Scientist: Which surface of the target does this antibody Fv cover?

Colleague: It covers a helical face of Ribonuclease H, with neighbouring strands and loops, where aromatic side chains lie among charged ones. All the structures and binding outcomes here come from computer prediction rather than measurement.

Scientist: The target sequence is: MNDSPKKVLIYTDGACSGNPGSGGYGTVLIYNNHRKELSGGFRLTTNNRMEMMAAIVGLETLTIKCAVTLYTDSRYLVDAITKGWAKKWKANGWKRNAKENAKNPDLWEKLLDLCSQHEVDFVWVKGHAGHQENEYCDRLAVRASQQTNLPSDEVYENKGIET

The starting Fv, numbered sequentially along each chain, is: VH: QVQLVQSGAEVKKPGASVKVSCKASGYTFTKHYMHWVRQAPGQGLEWMGYINIILSDTNYHQNFKDRVTMTRDTSISTAYMELSRLRSDDTAVYYCARAMVPTTDENPLDPWGQGTTVTVSS VL: DIVMSQSPSSLSASVGDRVTITCKSSQSVLYDDVFENLLAWYQQKPGKSPKLLIYWADELNSGVPDRFSGSGSGTDFTLTISSLQPEDFATYYCQQDLDGVTFGQGTKLEIK

The predicted pose of the binder on its target:
Amino acid sequence: MNDSPKKVLIYTDGACSGNPGSGGYGTVLIYNNHRKELSGGFRLTTNNRMEMMAAIVGLETLTIKCAVTLYTDSRYLVDAITKGWAKKWKANGWKRNAKENAKNPDLWEKLLDLCSQHEVDFVWVKGHAGHQENEYCDRLAVRASQQTNLPSDEVYENKGIET
Amino acid sequence: QVQLVQSGAEVKKPGASVKVSCKASGYTFTKHYMHWVRQAPGQGLEWMGYINIILSDTNYHQNFKDRVTMTRDTSISTAYMELSRLRSDDTAVYYCARAMVPTTDENPLDPWGQGTTVTVSS
Amino acid sequence: DIVMSQSPSSLSASVGDRVTITCKSSQSVLYDDVFENLLAWYQQKPGKSPKLLIYWADELNSGVPDRFSGSGSGTDFTLTISSLQPEDFATYYCQQDLDGVTFGQGTKLEIK
Repeated sequence: MNDSPKKVLIYTDGACSGNPGSGGYGTVLIYNNHRKELSGGFRLTTNNRMEMMAAIVGLETLTIKCAVTLYTDSRYLVDAITKGWAKKWKANGWKRNAKENAKNPDLWEKLLDLCSQHEVDFVWVKGHAGHQENEYCDRLAVRASQQTNLPSDEVYENKGIET
Repeated sequence: QVQLVQSGAEVKKPGASVKVSCKASGYTFTKHYMHWVRQAPGQGLEWMGYINIILSDTNYHQNFKDRVTMTRDTSISTAYMELSRLRSDDTAVYYCARAMVPTTDENPLDPWGQGTTVTVSS
Repeated sequence: DIVMSQSPSSLSASVGDRVTITCKSSQSVLYDDVFENLLAWYQQKPGKSPKLLIYWADELNSGVPDRFSGSGSGTDFTLTISSLQPEDFATYYCQQDLDGVTFGQGTKLEIK
């Protein structure tokens, strides 16, 4: 009678050489017998932005509503989502409080929209604690960050233009 | 109605072990971390550690790291805390307490179990 | 560990009084990336388990009367009971969860 959404496992990690610095993301999707690996890098970005990009690029590959379990070692990502802080920032015009703007509103807007399209369950994993797929995502992220001719994280680099 | 129901009172001798159970109901057991906190008679609250129910990863306070083991059985929605090599100053009420927000480890704690009194005497 | 120090250790008050309890941390409990103070308050009556009153410094937990309020930032936090009721005589604990979990030593509120 009721069709359950397709179940997808997503593993993520971001890496950054310095903060800010050259960065990369690594993402692995697993569903049924299929495995997909994603990675990319940026010449100047932050750790938190690469952690968010790893989740965003994974979720962006989904063409139908899915039931997603997303594994990350990013406390920033998991806390802001699960404690309702990111939604609160959006509702307040991307303000954390009266005098501070929320960080990364461009990526949060994308991520919250993707989370509204799917059933996403975020699971925090302790970094370097033997979680094989997340450790693999770390290696993807590090390798991506070390490529030559990395593209610009344009919103980050142009933050004085943000409104 | 989220509820945590703990096992009954225990009397132990020094050197023994105790294993306290905490049965959860009214929520998805695997989505929330479980914490353990104890309170010696007339004293304050002392955090012992937590367990990630899905992954079974644990984080123990260093005062208990050598003697505590936290486990769970997801088939019966039950968490366990075992404390070994008991001594008289382990006499306390032991609480399980759920992380308020799912999927994150360090949280405000809501709800708490009713507590399990463990008495260690020779 | 982040040390949480409550003041006073105990106090006596009458029904209807305004009561203020403070909690000071050895280092900031402000989660700067998100600008939230990771500070909670609990009430514990004798023979009972703690109950969560306030979380993230100033958010009132569901079912908690609005005579309870929390304030403060960084290292200095206050729990206020605006008009004390008979059921409010209890011990109160603060808790941080920015780096591990630690509790204050407690403040016992007694009837005068």

Is the light-chain W56Y variant a stronger or weaker binder than this start?

Colleague: Weaker, by prediction, so the start remains the incumbent, our best design so far. In CDR-L2, W56 rests against the target's K83 and W85. Tyrosine cannot be placed reliably, so I can only infer that its smaller ring replaces that broad surface poorly.

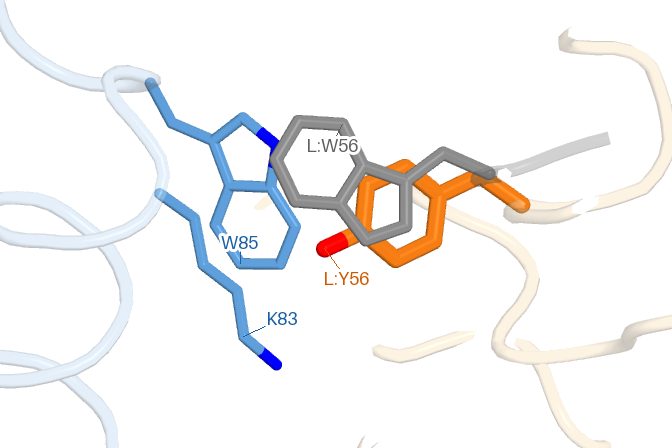
Light-chain W56Y is shown by target K83 and W85, with the old side chain gray, the new one orange and target residues blue. Throughout, dashed lines are the polar contacts of just the one model drawn; the text counts only contacts that most of the models share.

Scientist: Can I order light-chain F35G without worrying about losing binding?

Colleague: Yes, binding is predicted to improve, and this becomes the incumbent. In CDR-L1, F35 lies against target R96 and N97, whereas glycine only grazes R96. Nearby, light-chain Y31 gains a hydrogen bond to target D79. Removing the ring, or freeing the backbone, may let the loop settle better.

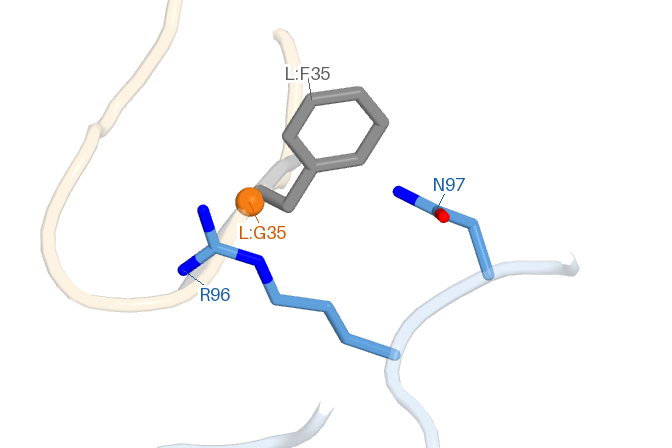
Light-chain F35G is shown by target R96 and N97.

Scientist: If the light-chain W56L variant were made, would it lose grip on the target?

Colleague: Yes, its predicted grip loosens greatly, so tryptophan stays. Leucine still meets target W85 but no longer reaches K83. Heavy-chain T104 gains a hydrogen bond to target D79, but light-chain Y31 loses its own, and light-chain E59 loses a salt bridge to target K88. The position seems to need a ring broad enough to span both K83 and W85.

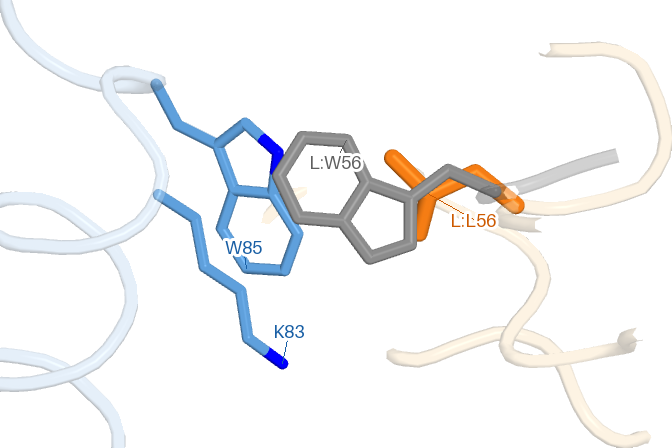
Light-chain W56L is shown by target K83 and W85.

Scientist: Does heavy-chain D105L/light-chain L38W represent an improvement in binding?

Colleague: No, it is a large predicted regression, and neither mutation is kept. In CDR-H3, leucine still touches target R75 and W124 but cannot form aspartate's salt bridge to R75. In CDR-L1, tryptophan extends leucine's contact with target W85 to R75 and D79, while light-chain Y31 loses its hold on D79. Lost charge pairing, crowding or both could be responsible.

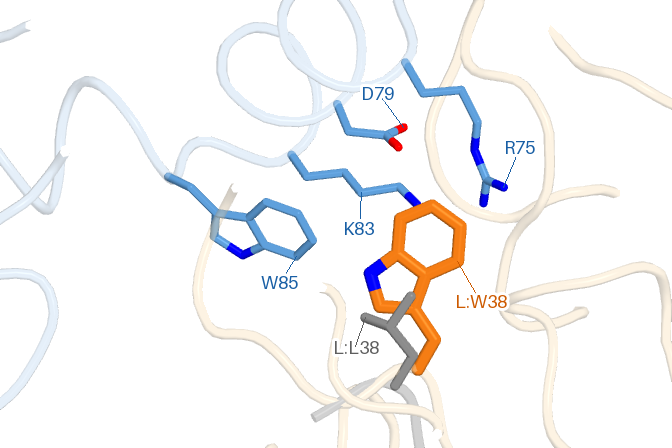
Light-chain L38W is shown by target R75, D79, K83 and W85.

Scientist: Is heavy-chain I54V/light-chain V34M stronger or weaker than the incumbent?

Colleague: Weaker in the prediction, so the incumbent stands. Either residue at heavy-chain 54, in CDR-H2, only brushes target V123. Light-chain V34 nestles among target Y76, W85 and W89. Methionine keeps those contacts and adds A80, but hydrogen bonds shift around it, and those from light-chain Y31 to the target's Y76 backbone and light-chain D33 to target N48 disappear. The longer side chain may disturb the loop, though its effect is not isolated.

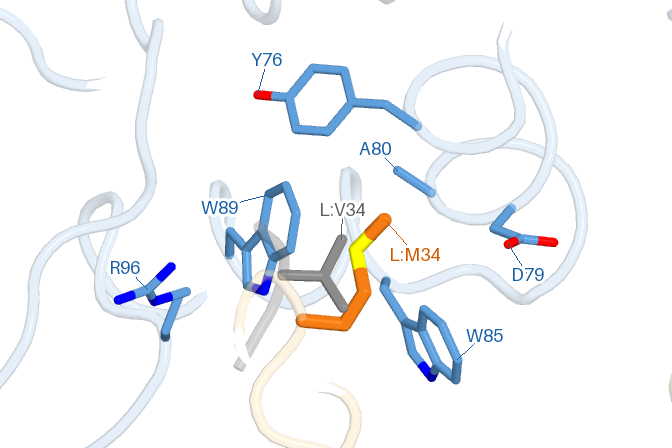
Light-chain V34M is shown by target Y76, A80, W85 and W89.

Scientist: Can I order light-chain G35R and expect to keep binding?

Colleague: No, predicted binding drops, so glycine stays. Arginine leans on target R96, which glycine hardly reaches, and forms a salt bridge with target E100. Elsewhere, heavy-chain T103 loses its hydrogen bond to the target's F122 backbone. Both phenylalanine and arginine touch more here yet fare worse, suggesting that a small, flexible residue matters more than local contact.

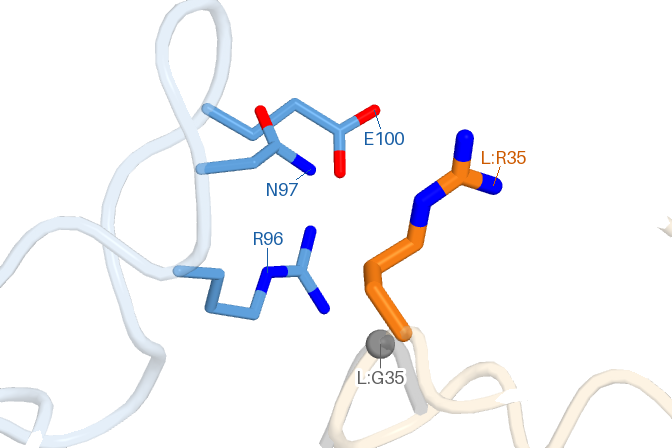
Light-chain G35R is shown by target R96, N97 and E100.

Scientist: Would heavy-chain Y33F/T103N lose grip on the target?

Colleague: No, its modelled grip tightens, and both mutations join the incumbent. In CDR-H1, phenylalanine settles against target W124, which tyrosine only skims. In CDR-H3, asparagine gives up threonine's contact with target T82 but keeps the bond to F122's backbone. It adds a hydrogen bond to target D121, contact with V123 and a backbone-to-backbone bond with W124. Together they appear to fasten this strand more securely, but I cannot divide the credit.

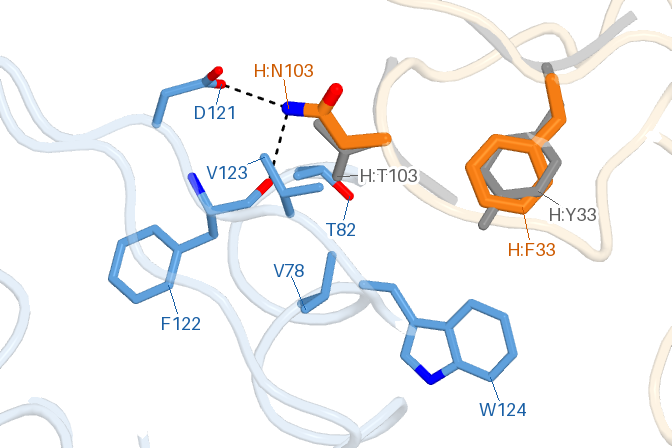
Heavy-chain Y33F/T103N is shown by target D121, F122, V123 and W124.

Scientist: Does heavy-chain N103Y/light-chain W56V improve binding?

Colleague: No, computed binding falls sharply, and the incumbent holds. Tyrosine keeps most of asparagine's contacts but loses the bond to target F122's backbone, and heavy-chain K31 loses its salt bridge to target D121. Valine abandons target K83 and scarcely reaches W85. That fits the other replacements of light-chain W56, although both mutations may contribute.

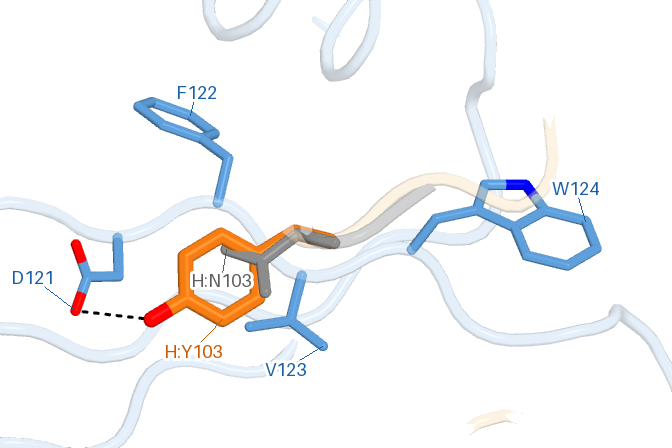
Heavy-chain N103Y is shown by target D121, F122, V123 and W124.

Scientist: Is heavy-chain L55F a stronger or weaker binder than the incumbent?

Colleague: Stronger, as modelled, and it is carried forward. In CDR-H2, leucine covers target Y71, V125 and H131, and phenylalanine reaches V123 as well. Fuller coverage of this largely nonpolar patch plausibly outweighs losing heavy-chain D57's hydrogen bond to target H131 and heavy-chain E106's salt bridge to target R75. Light-chain E59 also regains its bridge to target K88.

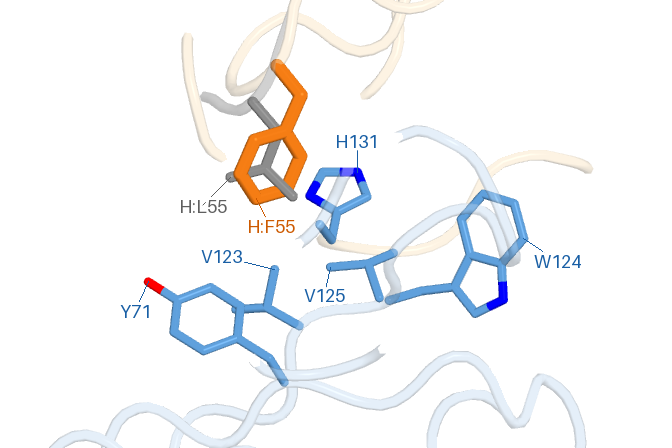
Heavy-chain L55F is shown by target Y71, V123, V125 and H131.

Scientist: Can I order heavy-chain F33Q/N103R without sacrificing binding?

Colleague: No, binding is expected to drop, so neither is kept. Glutamine loses the ring's contact with target W124 and finds no stable partner. Arginine forms a salt bridge with target D121, but heavy-chain K31 loses its own, and asparagine's bonds to the target's F122 and W124 backbone vanish. The variant seems to swap one charge pair for another while giving up fit along the strand.

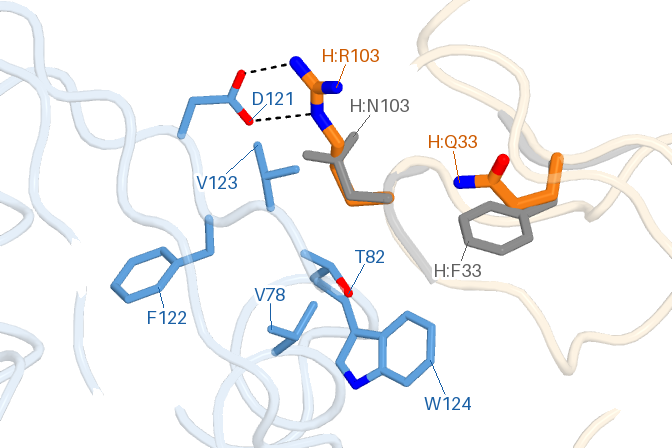
Heavy-chain F33Q/N103R is shown by target D121, F122, V123 and W124.

Scientist: If heavy-chain N107G/light-chain G35I were made, would it lose grip?

Colleague: Yes, its computed grip loosens greatly, and the incumbent stays. Beforehand, heavy-chain N107 in CDR-H3 just grazes target K83, as light-chain G35 does target R96. Neither replacement has a dependable modelled position, so contacts do not explain the loss.

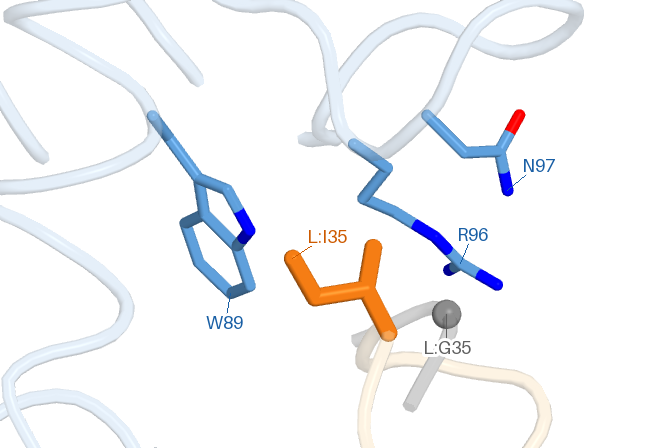
Light-chain G35I is shown by target W89, R96 and N97.

Scientist: Does heavy-chain V101F/E106R represent an improvement?

Colleague: Yes, a predicted improvement, making it the incumbent. Both positions are in CDR-H3. Valine touches target T82 and K83, phenylalanine only K83. Arginine keeps glutamate's backbone hydrogen bond to K83 and lies against target R75, despite their like charges. Light-chain Y31 gains hydrogen bonds to target D79 and the R75 backbone, while heavy-chain N103 loses its backbone bond to target W124. These mixed changes do not clearly explain the gain or single out either mutation.

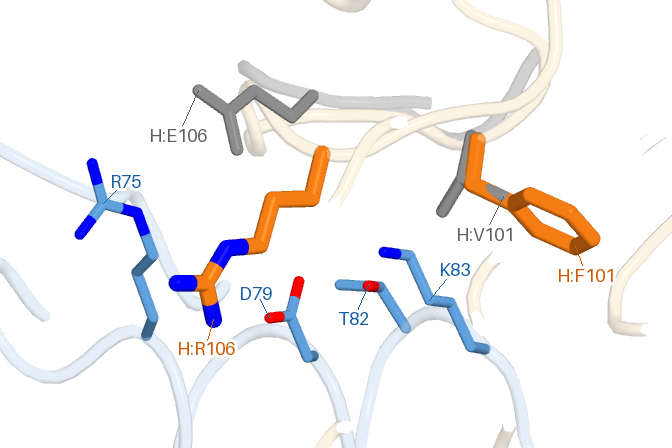
Heavy-chain V101F/E106R is shown by target R75, D79, T82 and K83.

Scientist: Is heavy-chain K31R/light-chain D32E stronger or weaker?

Colleague: Neither; it is predicted to be about on par, so the incumbent remains. In CDR-H1, arginine preserves lysine's salt bridge to target D121. In CDR-L1, glutamate keeps the backbone bond to target R96 but loses aspartate's bridge to K103. Heavy-chain N103 recovers its backbone bond to target W124, perhaps compensating.

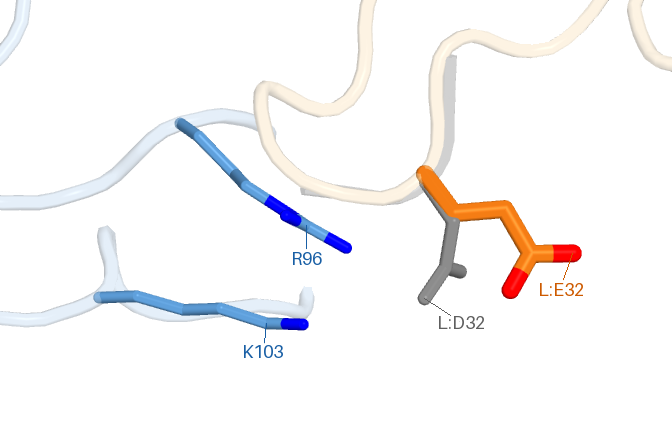
Light-chain D32E is shown by target R96 and K103.

Scientist: Can I order heavy-chain I54K/F101Y without worrying about binding?

Colleague: Yes, predicted binding holds about steady, though the incumbent is retained. Lysine makes fuller contact with target V123 than isoleucine does, and tyrosine meets target K83 as phenylalanine does. Heavy-chain N103 again recovers its bond to target W124. Both sites seem to tolerate added polarity, at least together.

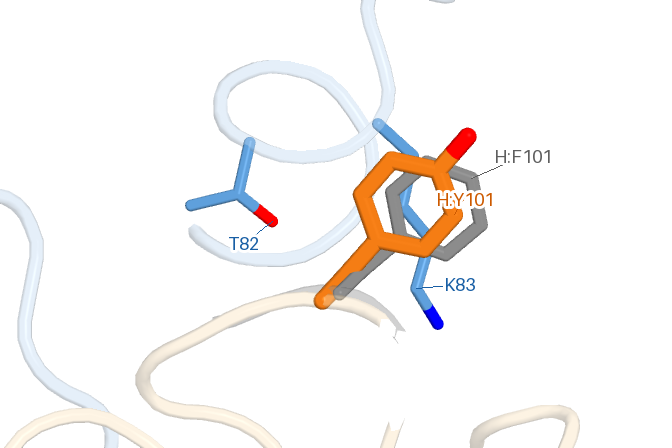
Heavy-chain F101Y is shown by target T82 and K83.

Scientist: Which design comes out best overall?

Colleague: The one carrying heavy-chain Y33F/L55F/V101F/T103N/E106R and light-chain F35G. Its predicted binding is far better than the start's, and its interface is modelled with confidence.

Its sequence is: VH: QVQLVQSGAEVKKPGASVKVSCKASGYTFTKHFMHWVRQAPGQGLEWMGYINIIFSDTNYHQNFKDRVTMTRDTSISTAYMELSRLRSDDTAVYYCARAMFPNTDRNPLDPWGQGTTVTVSS VL: DIVMSQSPSSLSASVGDRVTITCKSSQSVLYDDVGENLLAWYQQKPGKSPKLLIYWADELNSGVPDRFSGSGSGTDFTLTISSLQPEDFATYYCQQDLDGVTFGQGTKLEIK

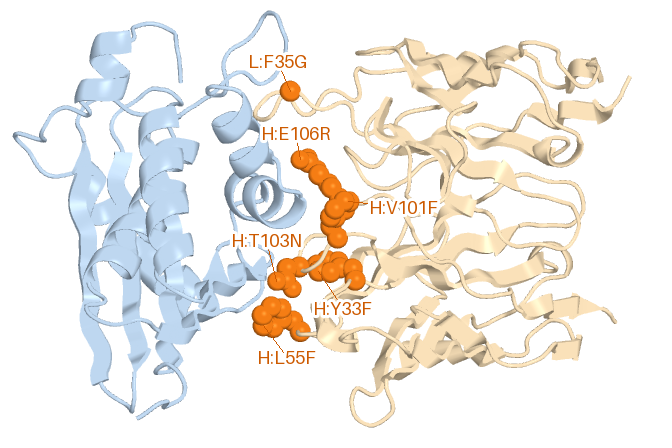
The whole final complex is shown with the target pale blue, the binder pale orange and side chains that differ from the start as orange spheres.

Scientist: So what does this target want from a binder?

Colleague: On the light chain, the predictions most clearly favor tryptophan at 56, spanning target K83 and W85, and glycine at 35. The favored design also keeps light-chain Y31 bonded to the helix around target D79, compact V34 among the target's aromatics, and acidic D32 and D33 beside target K103.

On the heavy chain, they favor phenylalanine at 55 over the patch around target V125. Phenylalanine at 33 and hydrogen-bonding asparagine at 103 are favored as a pair along the target's D121 to W124 strand, as are an aromatic at 101 and arginine at 106 by target K83 and R75. A positive residue at heavy-chain 31 and aspartate at 105 supply salt bridges to target D121 and R75, respectively.

The predictions argue against shrinking light-chain W56 or putting a bulky residue at light-chain 35. Less certainly, since the mutations come in pairs, they disfavor enlarging light-chain 34 or 38 or heavy-chain N103, and removing the ring at heavy-chain 33 or the charge at heavy-chain 105. An added contact does not by itself mean better predicted binding, so check what the rest of the interface gives up for it.